# Binder substitutions against a DUF3467 domain-containing protein

The target was a DUF3467 domain-containing protein, possibly a single domain of it.

Target sequence: MCTGIVETAEVSGSGKGPQGWFKLEQVNVSYDHPSDAQLAHALNIDFVNPKEGPGARVAVELNPASARKLVDAILTALSRGEASTKQPTLSTVR

Starting minibinder: SVYHLSPEAFKFQRKLSDVADAAERGDKRAGRLAVELAKYGLAEKVIKSMSKRVLERFIRDMKQVIGALKPKDRKPLERVLARFERVLNQ

Modelled complex:
């Protein structure tokens, strides 16, 4: 059964696909039948560049619990990274 | 820019990318995946979900994927391509 759930976001970055690195411009997140994962429904994440055609894609298919763990890891890494770079060390050695 | 796709068009895009990936690797499943794409993409509900701009984009993308497929595996996508071209030109 198709849920019809698709969320889209504009992104900027790089992905390494089957043909090497390409510029990422969009991510599509769906909750629906996977292409490969052995699940009735998966959280599917497609990192794409629509200007470069259908082969410019990095795709993952996660069970819902794993998808939630991924979100937690992303938020944690961002929090730690932004804290470490927002407080430049003003070392006055001597 | 962000392309907004209906759920049906998005599913078509995913299936097309699956064929493209299989064709790139020389995966024997490429032919079967192309048949599955055609069964889905020839449905009127799916085609009706696509604007003129979306049809033009998928036509361009399908031509690219057809070129990557072995000749024996091309016909299912060629049928979908022809169908989309007819709809675009009406």
């Amino acid at each position: 059964m198709c849920t019809g759930i698709v969320e889209t976001a504009e992104v900027s970055g790089s992905g390494k696909g089957p043909q090497g690195w390409f510029k990422l411009e969009q991510v599509n997140v769906s909750y629906d039948h996977p292409s490969d994962a052995q699940l009735a429904h998966a959280l599917n994440i497609d990192f794409v560049n629509p200007k470069e055609g259908p082969g410019a894609r990095v795709a993952v298919e996660l069970n819902p619990a794993s998808a939630r763990k991924l979100v937690d890891a992303i938020l944690t890494a961002l929090s730690r990274g932004e804290a470490s770079t927002k407080q430049p060390t003003l070392s006055t050695v001597r | 820019s962000v392309y907004h796709l209906s759920p049906e068009a998005f599913k078509f895009q995913r299936k097309l990318s699956d064929v493209a990936d299989a064709a790139e690797r020389g995966d024997k499943r490429a032919g079967r995946l192309a048949v599955e794409l055609a069964k889905y993409g020839l449905a009127e509900k799916v085609i009706k979900s696509m604007s003129k701009r979306v049809l033009e984009r998928f036509i361009r993308d399908m031509k690219q994927v057809i070129g990557a497929l072995k000749p024996k595996d091309r016909k299912p996508l060629e049928r979908v391509l022809a169908r989309f071209e007819r709809v675009l030109n009406q």

All structures and effects here are computational, with a prediction rather than an assay deciding each outcome.

## Helix 1 and the target's polar side chains

The predicted effect of Y3Q/P7R/F10Y/D18E on the starting design was negative. In the binder's N-terminal loop, Gln3 kept the tyrosine's contacts with target Gln26 and Pro50. On helix 1, Arg7 added a salt bridge to target Asp32, and Tyr10 traded packing on target Ser30 for a hydrogen bond to Asp46. However, the longer Glu18 lost the aspartate's hydrogen bond to target Ser35 and salt bridge to target Arg57, which may have outweighed those gains.

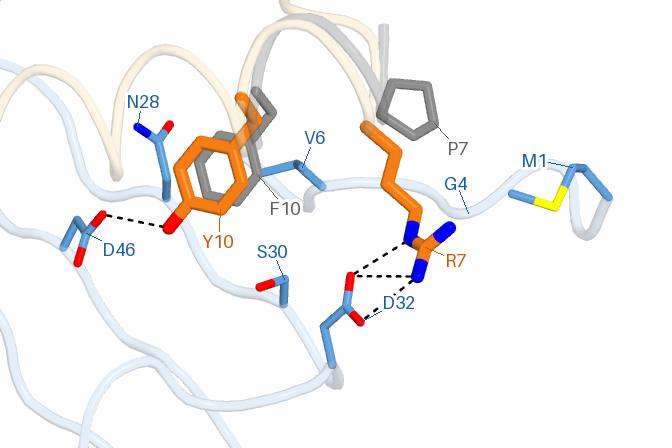
F10Y and P7R near target Gly4, Val6, Asp32 and Asp46, with old side chains in gray, new ones in orange and target residues in blue. Dashes in these pictures mark polar contacts in a single prediction; a bond that most other predictions lack is treated as absent in the text.

V2T/D18A/R57Y was predicted to be strongly deleterious. Binder Val2 had rested against target Glu10, and binder Arg57, on helix 4, had hydrogen-bonded to the backbone of target Pro50. The mutant could not be placed reliably, so its contacts are unknown, although alanine cannot supply the polar interactions of binder Asp18.

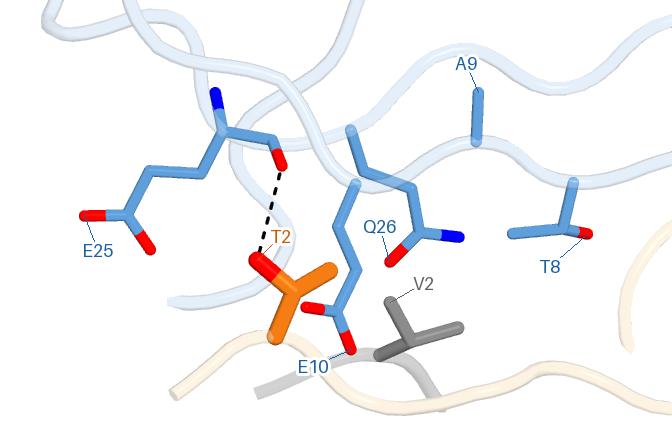
V2T beside target Thr8, Glu10 and Gln26.

With R14D/S17F, predicted affinity decreased sharply. Binder Arg14 had formed salt bridges with target Asp46 and Glu61, while binder Ser17 had hydrogen-bonded to the backbone of target Pro54. No dependable pose emerged. Plausibly, aspartate was repelled by the acidic patch, or phenylalanine was too large for the serine's space.

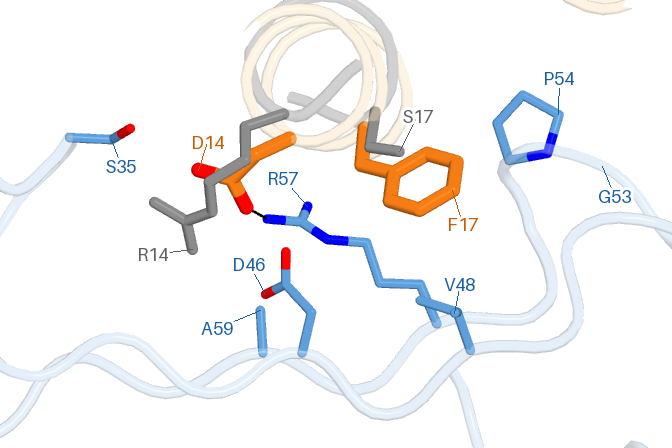
R14D and S17F with target Ser35, Asp46, Pro54 and Arg57.

The mutant P7S/Q13E/R14T/D21E was also predicted to be very harmful, and its placement was uncertain. On helix 1, Pro7 had touched target Gly4, Gln13 had grazed target Asn28, and Asp21 had paired with target Arg57. Removing the charge of binder Arg14 was a likely contributor, but its effect could not be separated from the others.

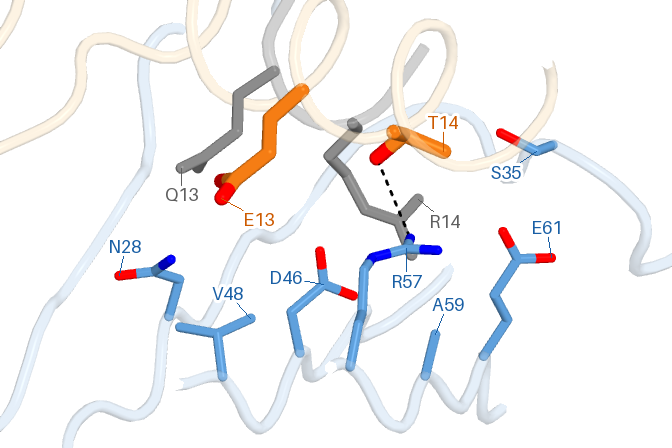
R14T and Q13E near target Asn28, Asp46 and Glu61.

S17W/R57W had a strongly negative predicted effect. Both original binder residues had hydrogen-bonded to the target's backbone, at Pro54 and Pro50 respectively. Bulky indole rings may not fit so close to the main chain, though there was no trustworthy pose to confirm this.

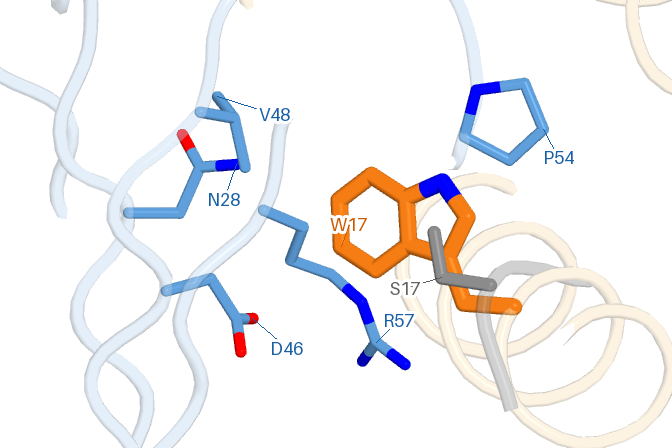
S17W among target Val48, Pro54 and Arg57.

V2L/D18N/R57M was predicted to be neutral, so the start remained the running best. Binder Leu2 reached target Thr8 and Gln26 as well as Glu10. Binder Asn18 gave up the salt bridge but hydrogen-bonded to target Ser35 and Arg57, and binder Met57 replaced the bond to target Pro50 with packing. This suggested that position 18 could do without its charge if it kept its length and polarity.

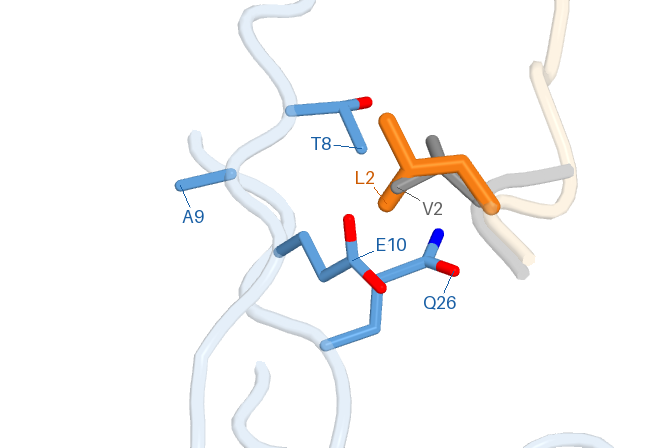
V2L alongside target Thr8, Glu10 and Gln26.

Predicted affinity decreased steeply for D18H/Q64N, which had no convincing bound arrangement. Binder Gln64, on helix 4, had only brushed the target from Glu52 to Pro54, whereas binder Asp18 had engaged target Ser35 and Arg57. A poorly fitting histidine ring was therefore a reasonable suspect, though it was not tested alone.

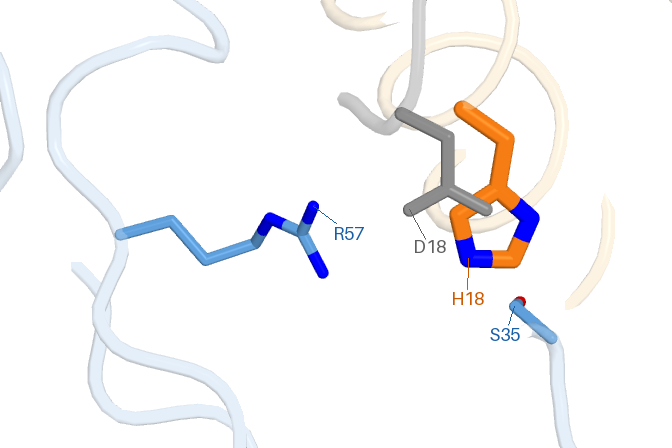
D18H next to target Ser35 and Arg57.

Y3F/R14L was predicted to be highly deleterious, and its position on the target was unresolved. Binder Tyr3 had bonded to target Gln26 through the backbone, which phenylalanine could in principle still do. Leucine could not replace the salt bridges of binder Arg14, making that the more likely cause.

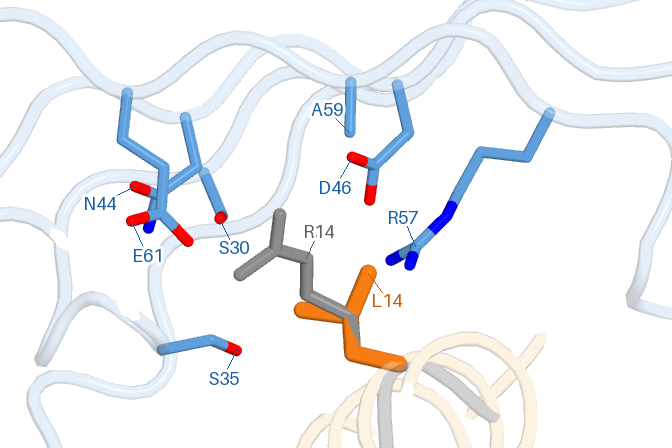
R14L laid onto the earlier design's pose, with target Ser35, Asn44, Asp46 and Glu61.

## Helix 4, the target's prolines and the N-terminal loop

For E24D/V35K/R57F/L81K, the predicted effect was negative. The shorter binder Asp24 lost the hydrogen bond to target Gln19, and binder Phe57 gave up the bond to target Pro50 with little packing in return. Binder positions 35 and 81, on helices 2 and 5, had no persistent target contact before or after, so any effect of the lysines was probably indirect.

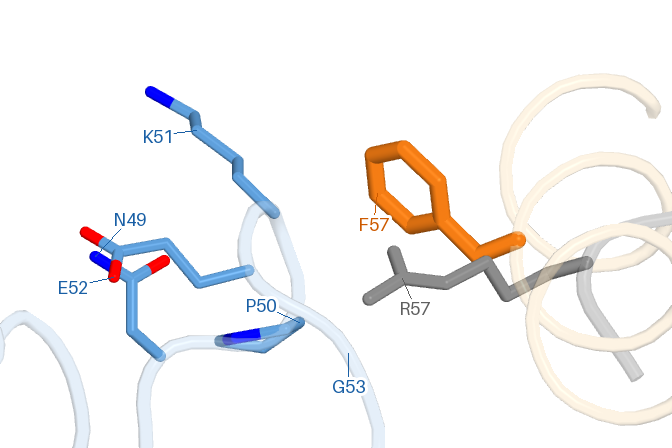
R57F near target Pro50 and Lys51.

A20L/R57M/Q64E was predicted to be beneficial and became the running best. Binder Leu20 offered target Pro54 a larger nonpolar side chain than alanine had, and binder Glu64 settled against the same ring, which glutamine had only skimmed. Binder Met57 lay against target Pro50. Elsewhere, binder Gln13 gained a hydrogen bond to target Asn28, while binder Arg14 lost its bond to Ser35. Better coverage of the prolines may explain the gain, but no substitution could take sole credit.

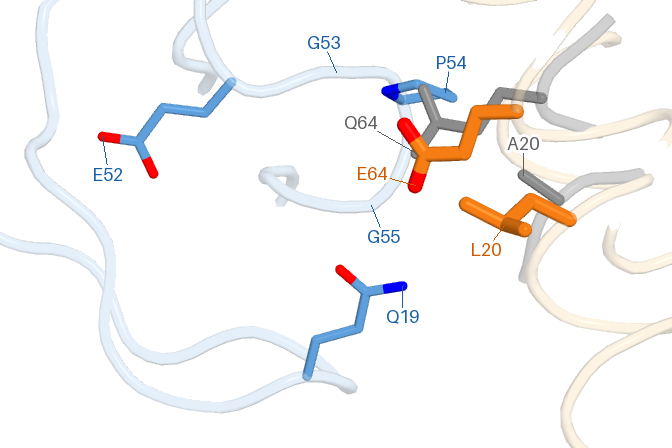
Q64E and A20L around target Gly53, Pro54 and Gly55.

Adding V2H/R60D to that design decreased predicted affinity. Binder His2 made only glancing contact with target Glu10, where valine had packed. Binder Arg60 had bonded to the backbone of target Pro50 and leaned on Lys51, and aspartate, which is short and cannot donate that bond, did neither. Binder Met57 also slipped off Pro50.

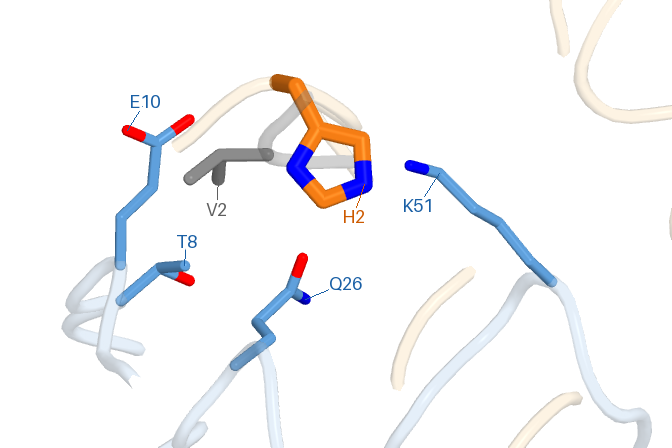
V2H with target Thr8, Glu10 and Gln26.

L5I/E24D/M57V/V65I was predicted to be very harmful. Binder Ile5 gained packing on target Asn28, while binder Asp24 and Ile65 kept their contacts with target Gln19 and Pro54, respectively. Binder Val57, shorter than methionine, scarcely reached target Pro50. Binder Gln13 also lost its bond to Asn28, and binder Asp18 its salt bridge, so the cost may have been spread across the interface.

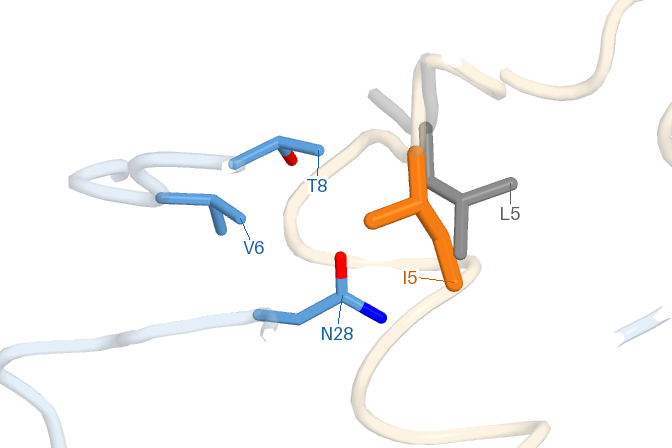
L5I beside target Val6, Thr8 and Asn28.

The mutant S17A/D61A had a negative predicted effect. Binder Ala17 still touched target Pro54 and Arg57 but lacked the hydroxyl for the hydrogen bond. On helix 4, Ala61 kept the aspartate's contact with target Pro54 but not Gly53, and neighboring binder Arg60 and Glu64 lost their contacts, suggesting that this helix sat less snugly.

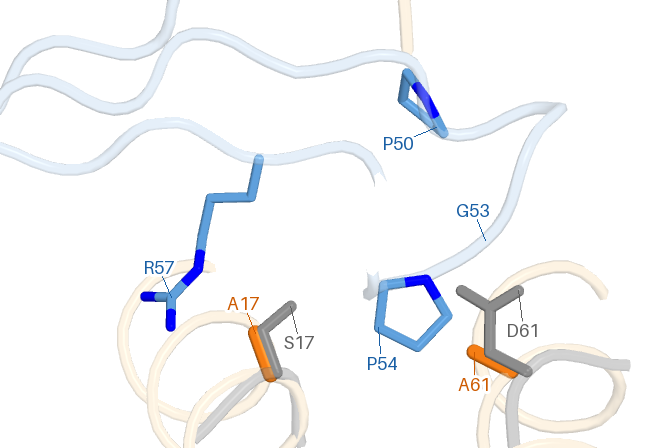
S17A and D61A near target Gly53, Pro54 and Arg57.

L5R/D61E/E64D brought a large decrease in predicted affinity. Binder Glu61 preserved the contacts with target Gly53 and Pro54, but the shortened Asp64 no longer reached Pro54. Binder Arg5 found no stable partner where leucine had grazed target Val6 and Asn28. Nearby, binder Val2 left target Glu10 and binder Tyr3 lost its backbone bond to Gln26, so a displaced N-terminal loop may have contributed.

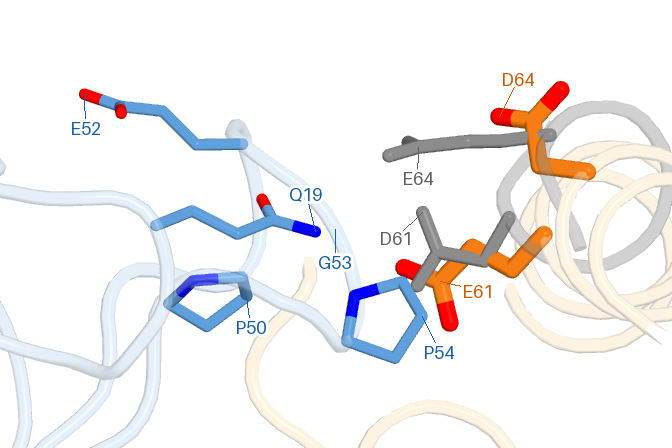
D61E and E64D facing target Glu52, Gly53 and Pro54.

## Helix 1, the N-terminal loop and the target's strands

F10L/S17A was predicted to be helpful and was carried forward as the running best. Binder Leu10 retained the phenylalanine's packing on target Val6 and Asn28 but not on Ser30 or Asp46, and binder Ala17 touched only target Arg57. Binder Val2 gained contact with target Gln26, yet binder Asp18 and Asp21 lost their salt bridges. These changes, mostly losses, did not explain the improvement.

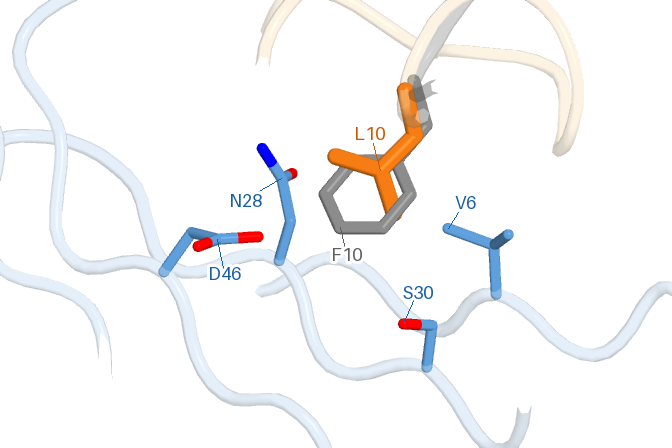
F10L among target Val6, Asn28, Ser30 and Asp46.

The predicted effect of P7V/A17M/E24K/D61N was strongly negative. Binder Val7 added target Cys2 to the proline's contacts, but binder Lys24 lost the hydrogen bond to target Gln19, and binder Asn61 lost touch with target Gly53. Binder Met17 lay on target Pro54 and Gly55 instead of Arg57, consistent with there being little room for a long side chain in the original spot.

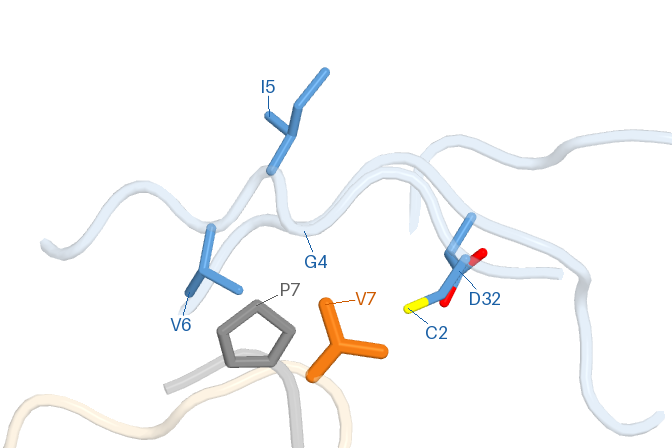
P7V next to target Cys2, Gly4 and Val6.

Predicted affinity increased with V2L/K11R/A17S/V54T, which became the running best. Binder Arg11 formed a salt bridge with target Asp32, where lysine had made no lasting contact. The restored Ser17 bonded to the backbone of target Pro54, and binder Asp18 and Asp21 again paired with target Arg57. Binder Leu2 kept the valine's partners, and Thr54 on helix 4 had no regular target contact. The richer polar network was a plausible explanation, though no substitution was isolated.

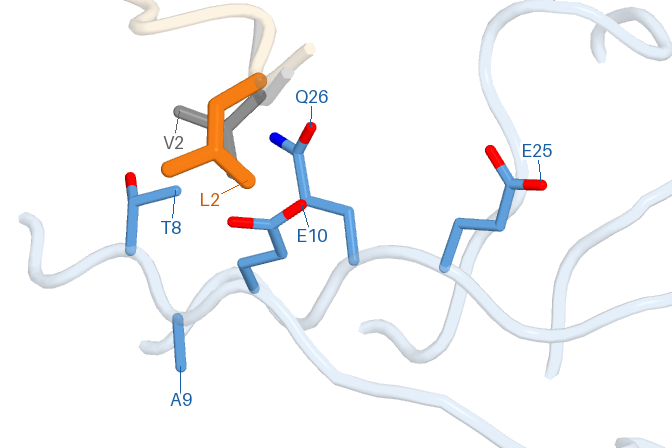
V2L with target Thr8, Glu10, Glu25 and Gln26.

D21F/E64T was predicted to be deleterious. Binder Phe21 exchanged the salt bridge with target Arg57 for packing on target Pro18. Binder Thr64 lost the glutamate's contact with target Pro54, and binder Ser17 also stopped packing there. The new nonpolar contact apparently did not make up for these losses.

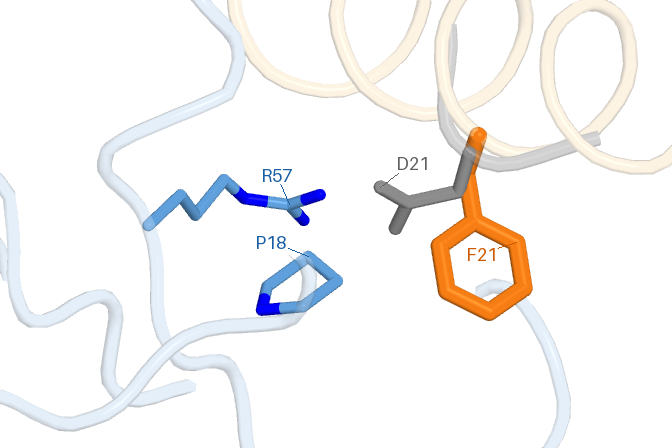
D21F near target Pro18 and Arg57.

For Y3I/S17D, predicted affinity decreased greatly. Binder Ile3 preserved the tyrosine's contacts. Binder Asp17 gained a salt bridge to target Arg57 but lost the bond to the Pro54 backbone, and binder Asp18 lost its bond to target Ser35. A carboxylate cannot donate a hydrogen bond to a backbone carbonyl, and placing one near binder Asp18 and Asp21 may have crowded like charges.

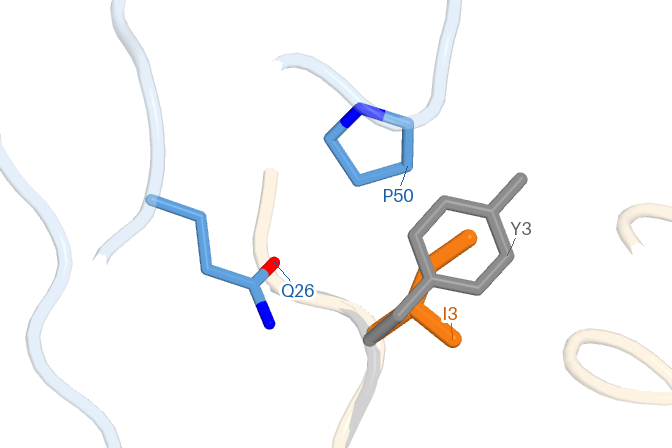
Y3I beside target Gln26 and Pro50.

## The whole interface

The overall best design carried V2L/F10L/K11R/A20L/V54T/R57M/Q64E relative to the start, and their combined predicted effect was strongly positive.

Final sequence: SLYHLSPEALRFQRKLSDVLDAAERGDKRAGRLAVELAKYGLAEKVIKSMSKRTLEMFIRDMKEVIGALKPKDRKPLERVLARFERVLNQ

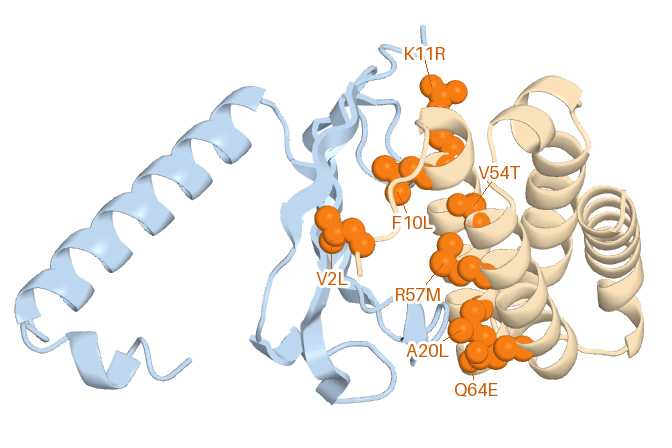
The whole final complex, with the target in pale blue, the binder in pale orange and side chains that differ from the start as orange spheres.

The predictions favored a binder whose helix 1 complemented the target's charges: Arg14 against target Asp46 and Glu61, Arg11 against target Asp32, and Asp18 and Asp21 against target Arg57. Asparagine appeared tolerable at binder position 18. Position 17 suited a small residue, either alanine or a serine able to bond to the backbone of target Pro54, and binder Glu24 supplied a hydrogen bond to target Gln19.

Around this polar center, the predictions favored side chains long enough to cover the target's prolines, with binder Leu20 and Glu64 on Pro54, and binder Met57 and Arg60 at Pro50. Leucines at binder positions 2 and 10 rested on the target's strands, alongside the backbone bond from binder Tyr3 to target Gln26.

They disfavored binders that replaced Arg14, put a bulky or acidic residue at 17, placed an aromatic ring at 57, or shortened the side chains at 60 or 64. Since every mutant combined substitutions, each of these preferences is an inference from grouped changes.